# Nanobody variants against DsbE

Target, the bacterial thiol:disulfide interchange protein DsbE: MLTQGKPVLLSVWATWCPACRAEHQYLNRLAAQGIRIVGLNYKDDRAKAIAWLRELGNPYALSLSDGDGMLGLDLGVYGAPETFLIDGKGIIRYRHAGDLNDRVWESEIRPLWDKYSKEAGQ

Starting nanobody, numbered sequentially along its chain: EVQLVESGGGLVQPGGSLTLSCAASGFTVSDRPMAWYRQAPGKKRELVAGINTAGETGYMDSVKGRFTISRDNAKNSVYLQMNSLRAEDTAVYYCAAREPERVFSHYWGQGTLVTVSS

In silico complex, binder last:
Amino acid sequence: MLTQGKPVLLSVWATWCPACRAEHQYLNRLAAQGIRIVGLNYKDDRAKAIAWLRELGNPYALSLSDGDGMLGLDLGVYGAPETFLIDGKGIIRYRHAGDLNDRVWESEIRPLWDKYSKEAGQ
Amino acid sequence: EVQLVESGGGLVQPGGSLTLSCAASGFTVSDRPMAWYRQAPGKKRELVAGINTAGETGYMDSVKGRFTISRDNAKNSVYLQMNSLRAEDTAVYYCAAREPERVFSHYWGQGTLVTVSS
Repeated sequence: MLTQGKPVLLSVWATWCPACRAEHQYLNRLAAQGIRIVGLNYKDDRAKAIAWLRELGNPYALSLSDGDGMLGLDLGVYGAPETFLIDGKGIIRYRHAGDLNDRVWESEIRPLWDKYSKEAGQ
Repeated sequence: EVQLVESGGGLVQPGGSLTLSCAASGFTVSDRPMAWYRQAPGKKRELVAGINTAGETGYMDSVKGRFTISRDNAKNSVYLQMNSLRAEDTAVYYCAAREPERVFSHYWGQGTLVTVSS
């Protein structure tokens, strides 16, 4: 369901998180390039999260509300932001704690993204 | 081989208390996010309480303040203390351990029945 047979980025974020605000426009740019991003709104107020996405843009193909933090606990998340690369079979292939930027994307995530995108086409 | 064995279920009156136990083998409970789920007849299985590797806990809204998840590493076990039980807590309760590689995928026990009835 989350992956639909293709890789996704799972982005853990919250409106109370300053680093999440700093990375948000980068996420918008990745989504505009066709990178599928699923948001996990961690320990946050739903109304504030909706307002944030209206104000700053919505890069997420799907947004999961995690107000009580139970999904984050399942992932082993202690805070935001974090980014997970999940392949088309639901396997976690990479985890980045901290904000996402061009250096992290180009050097650490994009090679894996490309690899698992090709495997999904096979 | 991963195994999870739940115990401690039974019949209890409203307002009563019950402790569920989950004995794990094949892995160390502190190395995985662990959780309790429940499923009432005709309803979907729902996440009740969770504990991560750091010991942080979380609860569904309807059980906050009444249920406590805990972990005993020496016994390789996870517990669910259930207080102030209500009829709507009646369900089969399942212990779950996350698969290390797969997102939101779990190993499951066979479950233990909790019935809250006068």

All structures and changes in binding described here were computed, not measured.

## CDR2 and the CDR3 hydrophobic contacts

The first variant put E56R into the starting nanobody, which served as the initial template. The CDR2 glutamate had rested against DsbE's Y78. E56R had a neutral predicted influence on binding. Arginine kept that contact but sat near the like charge of DsbE's K43, while the binder's V103 gained contact with target L75. Packing on the tyrosine apparently tolerated either charge.

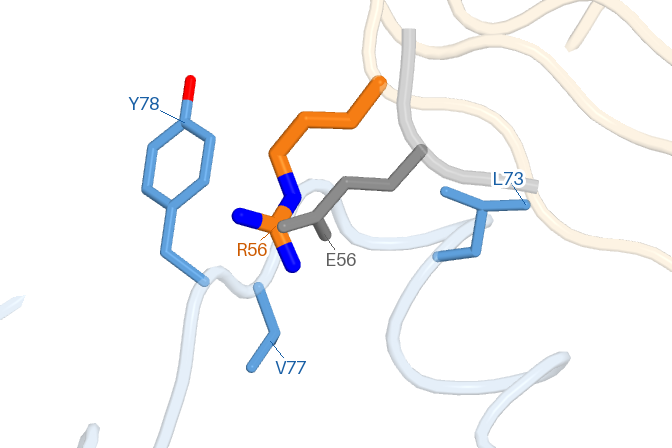
E56R beside target L73, V77 and Y78, with the old side chain gray, the new one orange and target residues blue. Here and below, any dashes link polar atoms that lie close in one sampled model; the text goes by what most predictions agree on, which may be fewer bonds.

Y59T+F104K replaced a CDR2 tyrosine that grazed DsbE's D68 and M70, and a CDR3 phenylalanine that lay against target helix residues L71, D74 and L75. Following these mutations, predicted binding was reduced. The variant could not be placed reliably on the target. Putting a charge against two leucines was a plausible cause, although F104K was not tested alone.

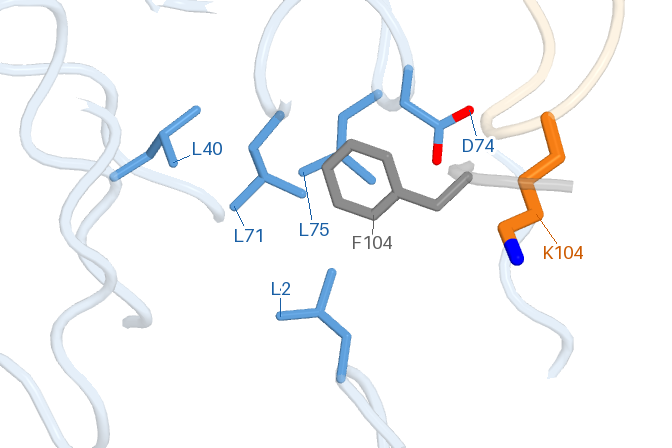
F104K with target L71, D74 and L75.

R98K+E101D shortened two CDR3 side chains while keeping their charges. R98 had leaned on DsbE's D74 and hydrogen-bonded to its backbone, and E101 had formed a backbone-to-backbone hydrogen bond with target I92. The pair left predicted affinity essentially unchanged. D101 kept its bond, as suited a main-chain interaction. K98 only brushed target D74 and the binder's F104 lost contact with it, so the contacts did not explain the lack of a penalty.

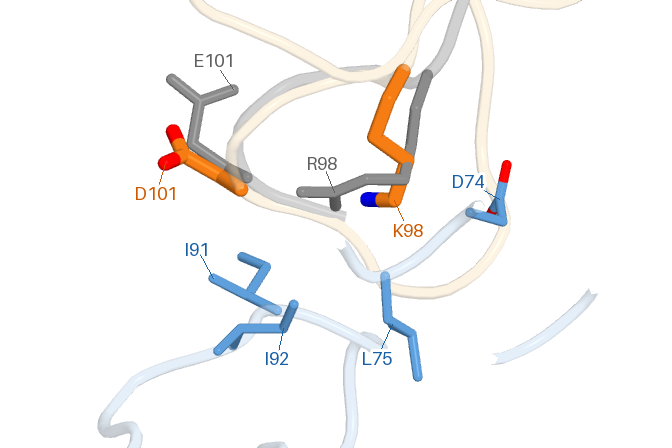
R98K+E101D with target D74, L75, I91 and I92.

P33V+V103I changed a CDR1 proline that touched DsbE's D74, and a CDR3 valine that nestled against target I86, G90 and I92 with a backbone hydrogen bond to G90. The mutations rendered the modelled binder neither more nor less potent. Both positions kept their contacts and I103 added target L75, but the binder's N52 and F104 lost their packing on target L73 and D74, respectively. Gains and losses may have cancelled.

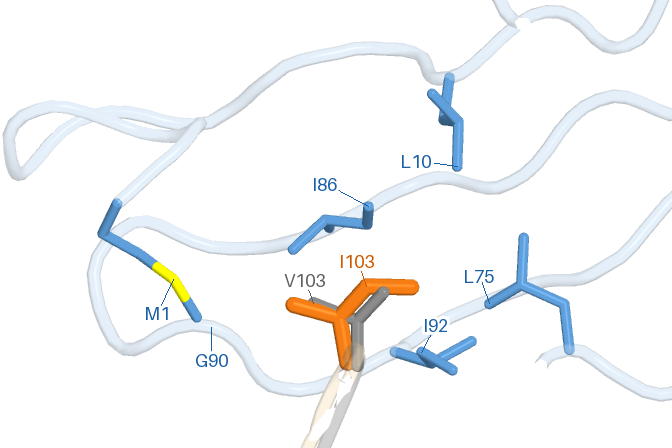
V103I among target L75, I86, G90 and I92.

E56V+Y59H+R98Y altered the binder's contact with DsbE's Y78, its light touch on target D68 and M70, and its hydrogen bond to target D74, respectively. With these mutations included, the binder was predicted to underperform the template. No dependable bound structure emerged. A rigid ring at 98 may have fitted less well than flexible arginine or lysine, but the CDR2 mutations could also have contributed.

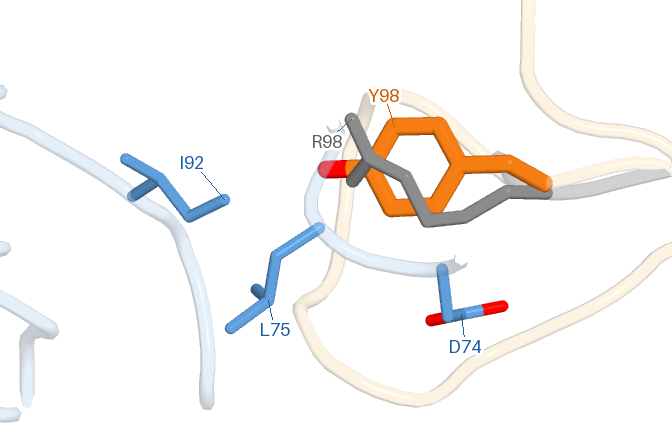
R98Y laid onto the template's pose, with target D74, L75 and I92.

## Around the target's L73 and I92

N52L+Y59F made two CDR2 residues more hydrophobic. N52 had sat against DsbE's L73 and Y78, and Y59 had skimmed target D68 and M70. The pair had a neutral influence on computed binding. L52 additionally reached target G76, while F59 kept only a faint contact with target M70. The extra nonpolar surface seemed to offer little here.

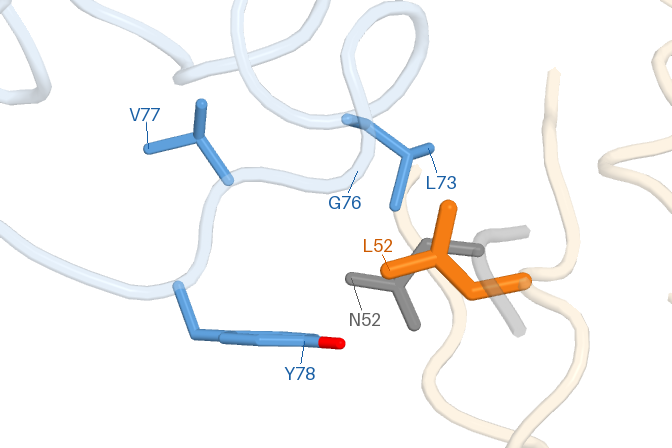
N52L beside target L73, G76, V77 and Y78.

E101F put an aromatic ring on the binder residue whose backbone paired with DsbE's I92. Following E101F, predicted binding was unaltered. The backbone bond persisted, and the binder's V103 picked up target L75. Together with the earlier aspartate, this suggested that position 101 worked mainly through its main chain.

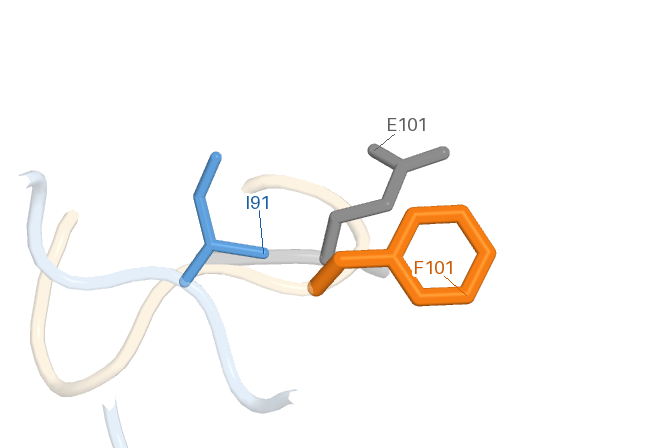
E101F near target I91.

P33F replaced the small CDR1 proline resting on DsbE's D74 with a larger aromatic residue. This mutation raised predicted affinity, and the variant became the template. F33 covered both L73 and D74 on the target helix, and the binder's R98 gained a salt bridge to that aspartate. The ring probably filled space that proline and valine could not reach, and may have helped position the charge pair.

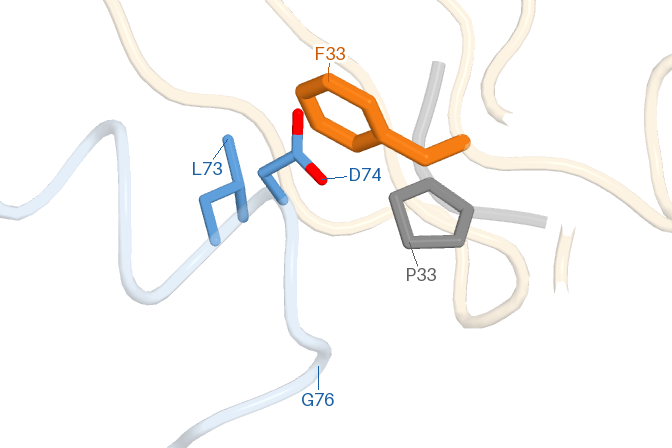
P33F beside target L73, D74 and G76.

## The D74 helix and the I86–I92 patch

E56L+Y59W+V103Q was made on the template carrying F33. E56 had contacted DsbE's Y78, Y59 had grazed target D68 and M70, and V103 had been lodged among target L2, I86, G90 and I92. The mutations rendered the binder far less potent in the prediction. Its placement became uncertain. A polar amide probably suited the valine's hydrophobic site poorly, though the other mutations were not ruled out.

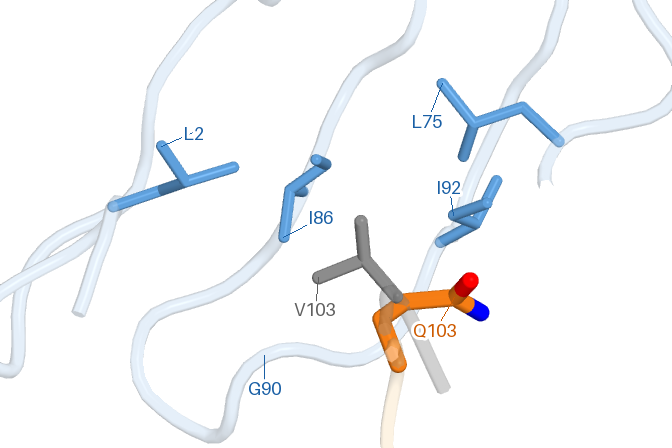
V103Q among target L2, L75, I86, G90 and I92.

R98H exchanged the arginine that held DsbE's D74 through both a salt bridge and a hydrogen bond to its backbone. With R98H included, the binder was expected to fall far short of the template. No reliable complex was obtained. Histidine is shorter and mostly uncharged at neutral pH, so it likely could not reproduce those interactions. As a lone mutation, it tied the loss directly to position 98.

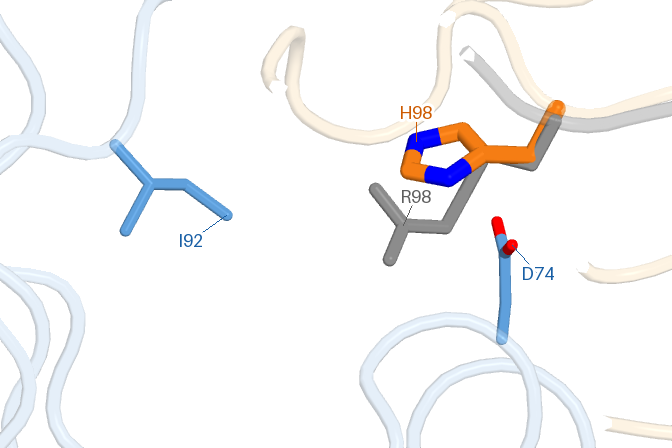
R98H with target D74 and I92.

Y59N+F104I+H106R changed the tyrosine bordering DsbE's D68 and M70, the phenylalanine on target L71, D74 and L75, and a CDR3 histidine hydrogen-bonded to target D74. The combination strongly disfavored predicted binding. The new contacts could not be determined. Isoleucine may have covered the helix less fully than a flat ring, and arginine may have crowded the aspartate, but the effects were not separated.

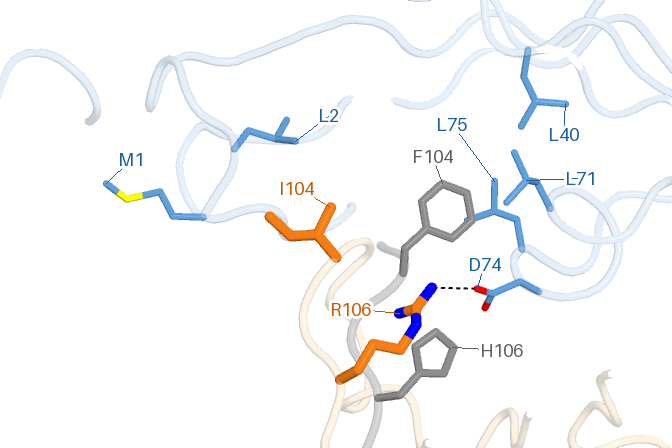
F104I+H106R with target L71, D74 and L75.

F33N+V103N placed asparagine at two sites, one lying over DsbE's L73 and D74 and the other among target L2, I86, G90 and I92. Following these mutations, computed binding was greatly reduced. The binder found no convincing position on the target. Small polar amides probably made poor substitutes at these nonpolar contacts, since burying an amide costs it hydrogen bonds with water.

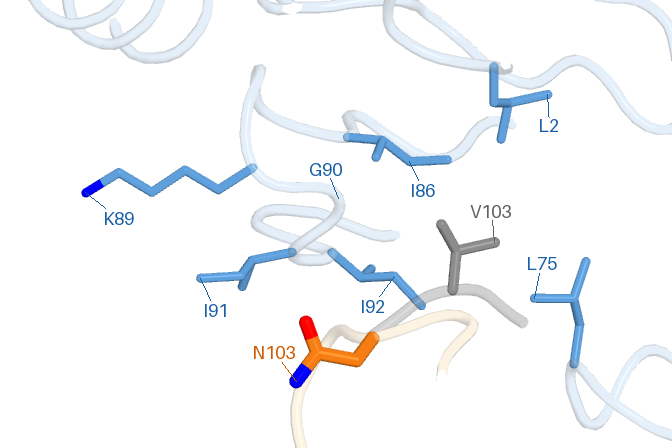
V103N laid onto the template's pose, among target L2, I86, G90 and I92.

Y59P+R98I+H106R replaced both binder side chains that hydrogen-bonded to DsbE's D74, along with the tyrosine at the edge of target D68 and M70. The set sharply lowered predicted affinity. No trustworthy bound structure resulted. Arginine at 106 apparently could not stand in for arginine at 98, although proline might also have distorted the CDR2 backbone.

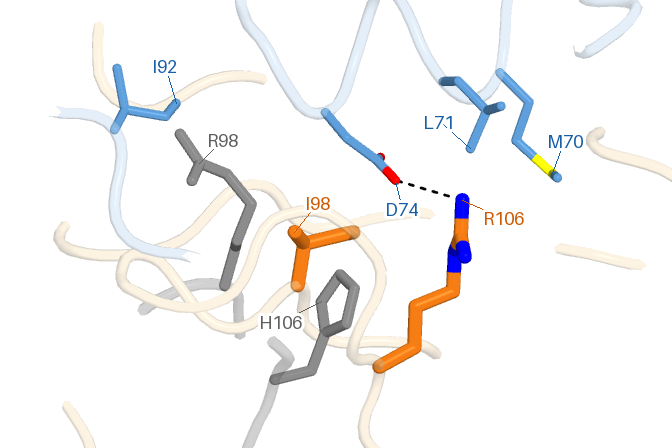
R98I+H106R with target M70, L71, D74 and I92.

F33V+Y59H+R102S changed the ring over DsbE's L73 and D74, the tyrosine near target D68 and M70, and a CDR3 arginine that lay along target I91 and hydrogen-bonded to the backbone of target K89. The mutations rendered the modelled binder much less potent. Its contacts were left unresolved. Losing the ring was a likely contributor, given its earlier benefit, and serine may have been too short to cover the isoleucine.

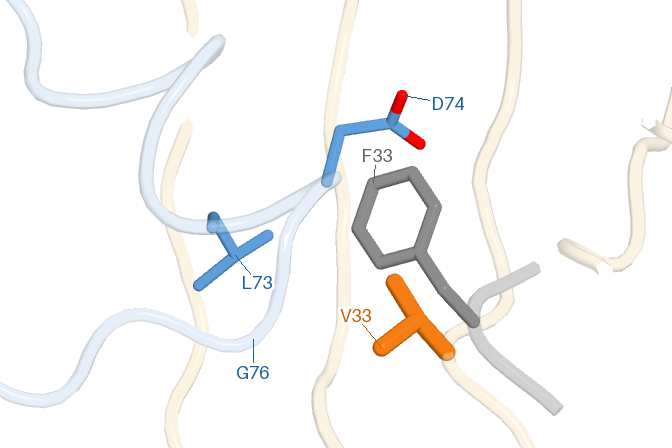
F33V beside target L73, D74 and G76.

## The CDR2 edge and the flanks of CDR3

E56R+E99I+E101Y replaced three binder glutamates. E56 had touched DsbE's Y78, E99 had no consistent partner, and E101 had paired backbones with target I92. With all three mutations included, the binder was predicted to outbind the template, and it became the new one. R56 and Y101 kept the old contacts and I99 made no lasting one, so the contacts did not explain the gain. Removing negative charge near an acidic stretch of the target may have helped. E56R alone had been neutral on the earlier template, and no single mutation could be credited.

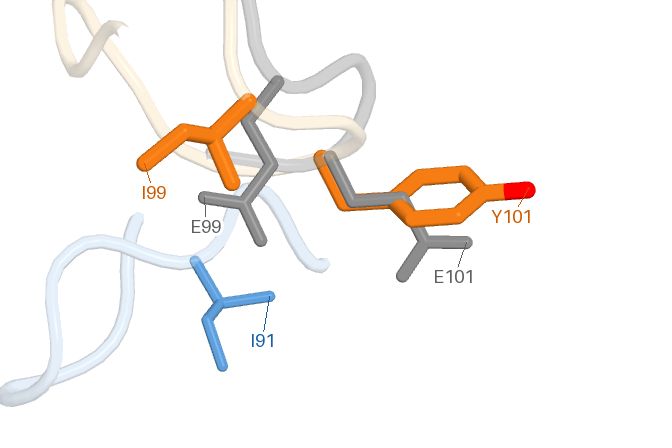
E99I+E101Y near target I91.

G58S added a side chain to a CDR2 glycine that lightly touched DsbE's M70 and L73. The mutation strongly disfavored predicted binding. Serine skimmed the same residues plus target D68, while the binder's N52 and R98 gained packing on target L73 and D74, respectively. These contacts did not account for the loss. The position may have needed glycine's small size or backbone freedom.

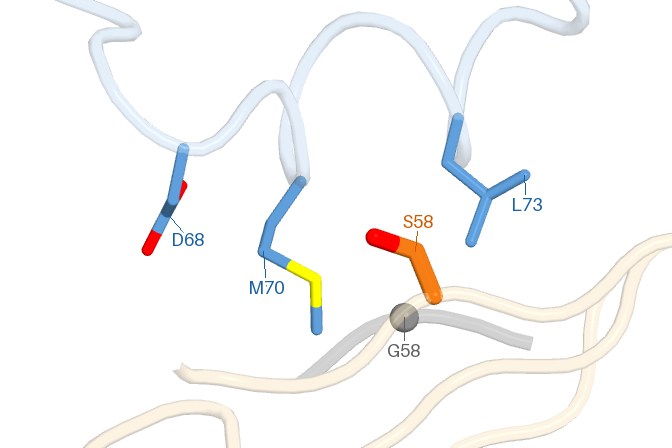
G58S beside target D68, M70 and L73.

R102Y+V103L changed neighbors in CDR3. R102 had engaged DsbE's I91 and K89 backbone, and V103 had sat among target L2, I86, G90 and I92. Following the pair, predicted binding was essentially unaltered, and the template was retained. Y102 stayed on target I91 without the hydrogen bond. L103 lay against target L75, I86 and I92 and kept the backbone bond to target G90. The site seemed to accept several branched hydrophobic side chains.

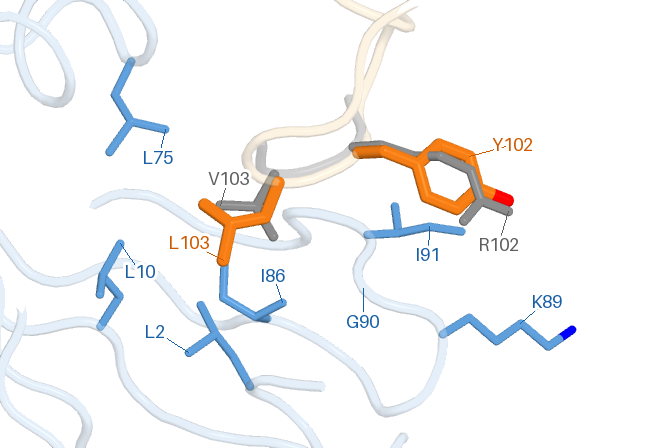
R102Y+V103L with target L75, I86, K89, G90 and I91.

N52M+H106R replaced an asparagine that, in this template, hydrogen-bonded to DsbE's Y78, and the histidine bonded to target D74. Together they lowered predicted affinity by a wide margin. M52 spread over target L73, G76 and Y78, and R106 formed a salt bridge with target D74. However, the binder's R98 lost its own bridge, its R102 lost the bond to target K89, and its V103 lost contact with target L2. The arginines at 98 and 106 may have competed for one aspartate, though N52M could have shared the blame.

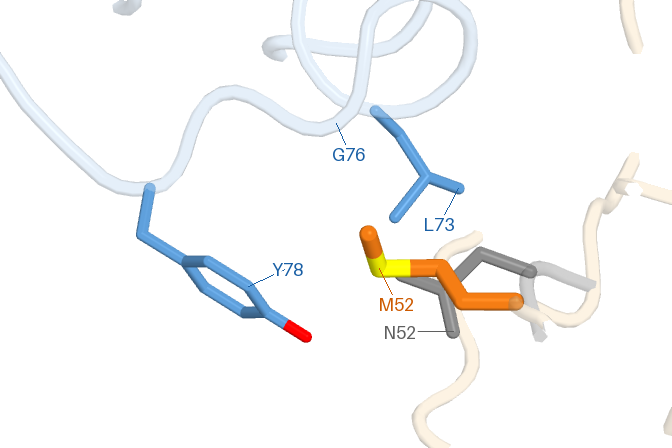
N52M beside target L73, G76 and Y78.

R102Y+H106Y put tyrosines in place of the arginine at DsbE's K89 and I91 and the histidine at target D74. The pair rendered the binder more potent in the prediction and was carried forward. Y102 kept only the packing on target I91, while Y106 preserved the hydrogen bond to target D74. A neutral donor may have complemented the binder's R98 without competing with it. R102Y had been neutral alongside V103L, which pointed toward H106Y without isolating it.

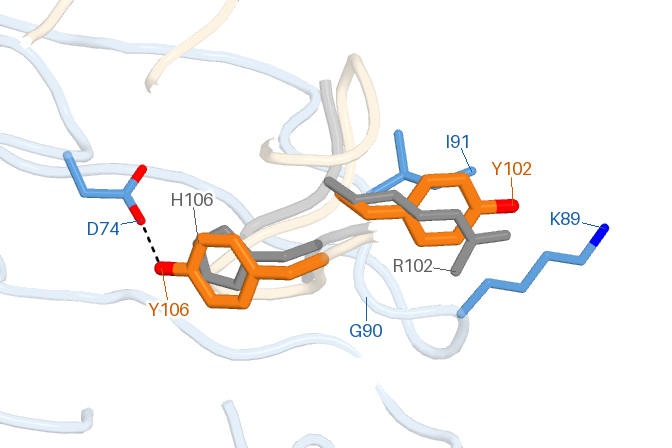
R102Y+H106Y with target D74, K89, G90 and I91.

## The whole interface

The best design carried P33F+E56R+E99I+E101Y+R102Y+H106Y. It was predicted to bind far better than the starting nanobody, with a confidently modelled interface.

Its sequence was: EVQLVESGGGLVQPGGSLTLSCAASGFTVSDRFMAWYRQAPGKKRELVAGINTAGRTGYMDSVKGRFTISRDNAKNSVYLQMNSLRAEDTAVYYCAARIPYYVFSYYWGQGTLVTVSS

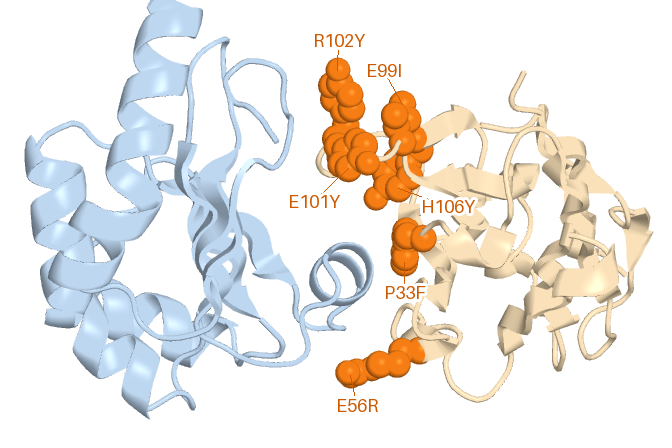
The final complex, with DsbE pale blue, the binder pale orange and side chains that differ from the start as orange spheres.

The predictions favored a binder that surrounded DsbE's D74 and covered the neighboring leucines. That meant arginine at binder position 98 for the salt bridge, phenylalanine at 33 over target L73, phenylalanine at 104 over target L71 and L75, and a neutral hydrogen-bond donor at 106, where the best design had tyrosine.

At the target's I86–I92 patch, they favored a branched hydrophobic residue at binder position 103, backbone hydrogen bonds from 101 and 103, and a side chain at 102 large enough to lie on target I91. The framework's L47 contacted target M70 in both the starting and best designs. Binder positions 56 and 101 tolerated varied side chains, and replacing the glutamates at 56, 99 and 101 helped as a group.

The clearest mutations to avoid were R98H and G58S, each of which sharply weakened predicted binding alone. Polar residues at 103, lysine or isoleucine at 104, and arginine at 106 appeared only in disfavored variants, though always alongside other mutations.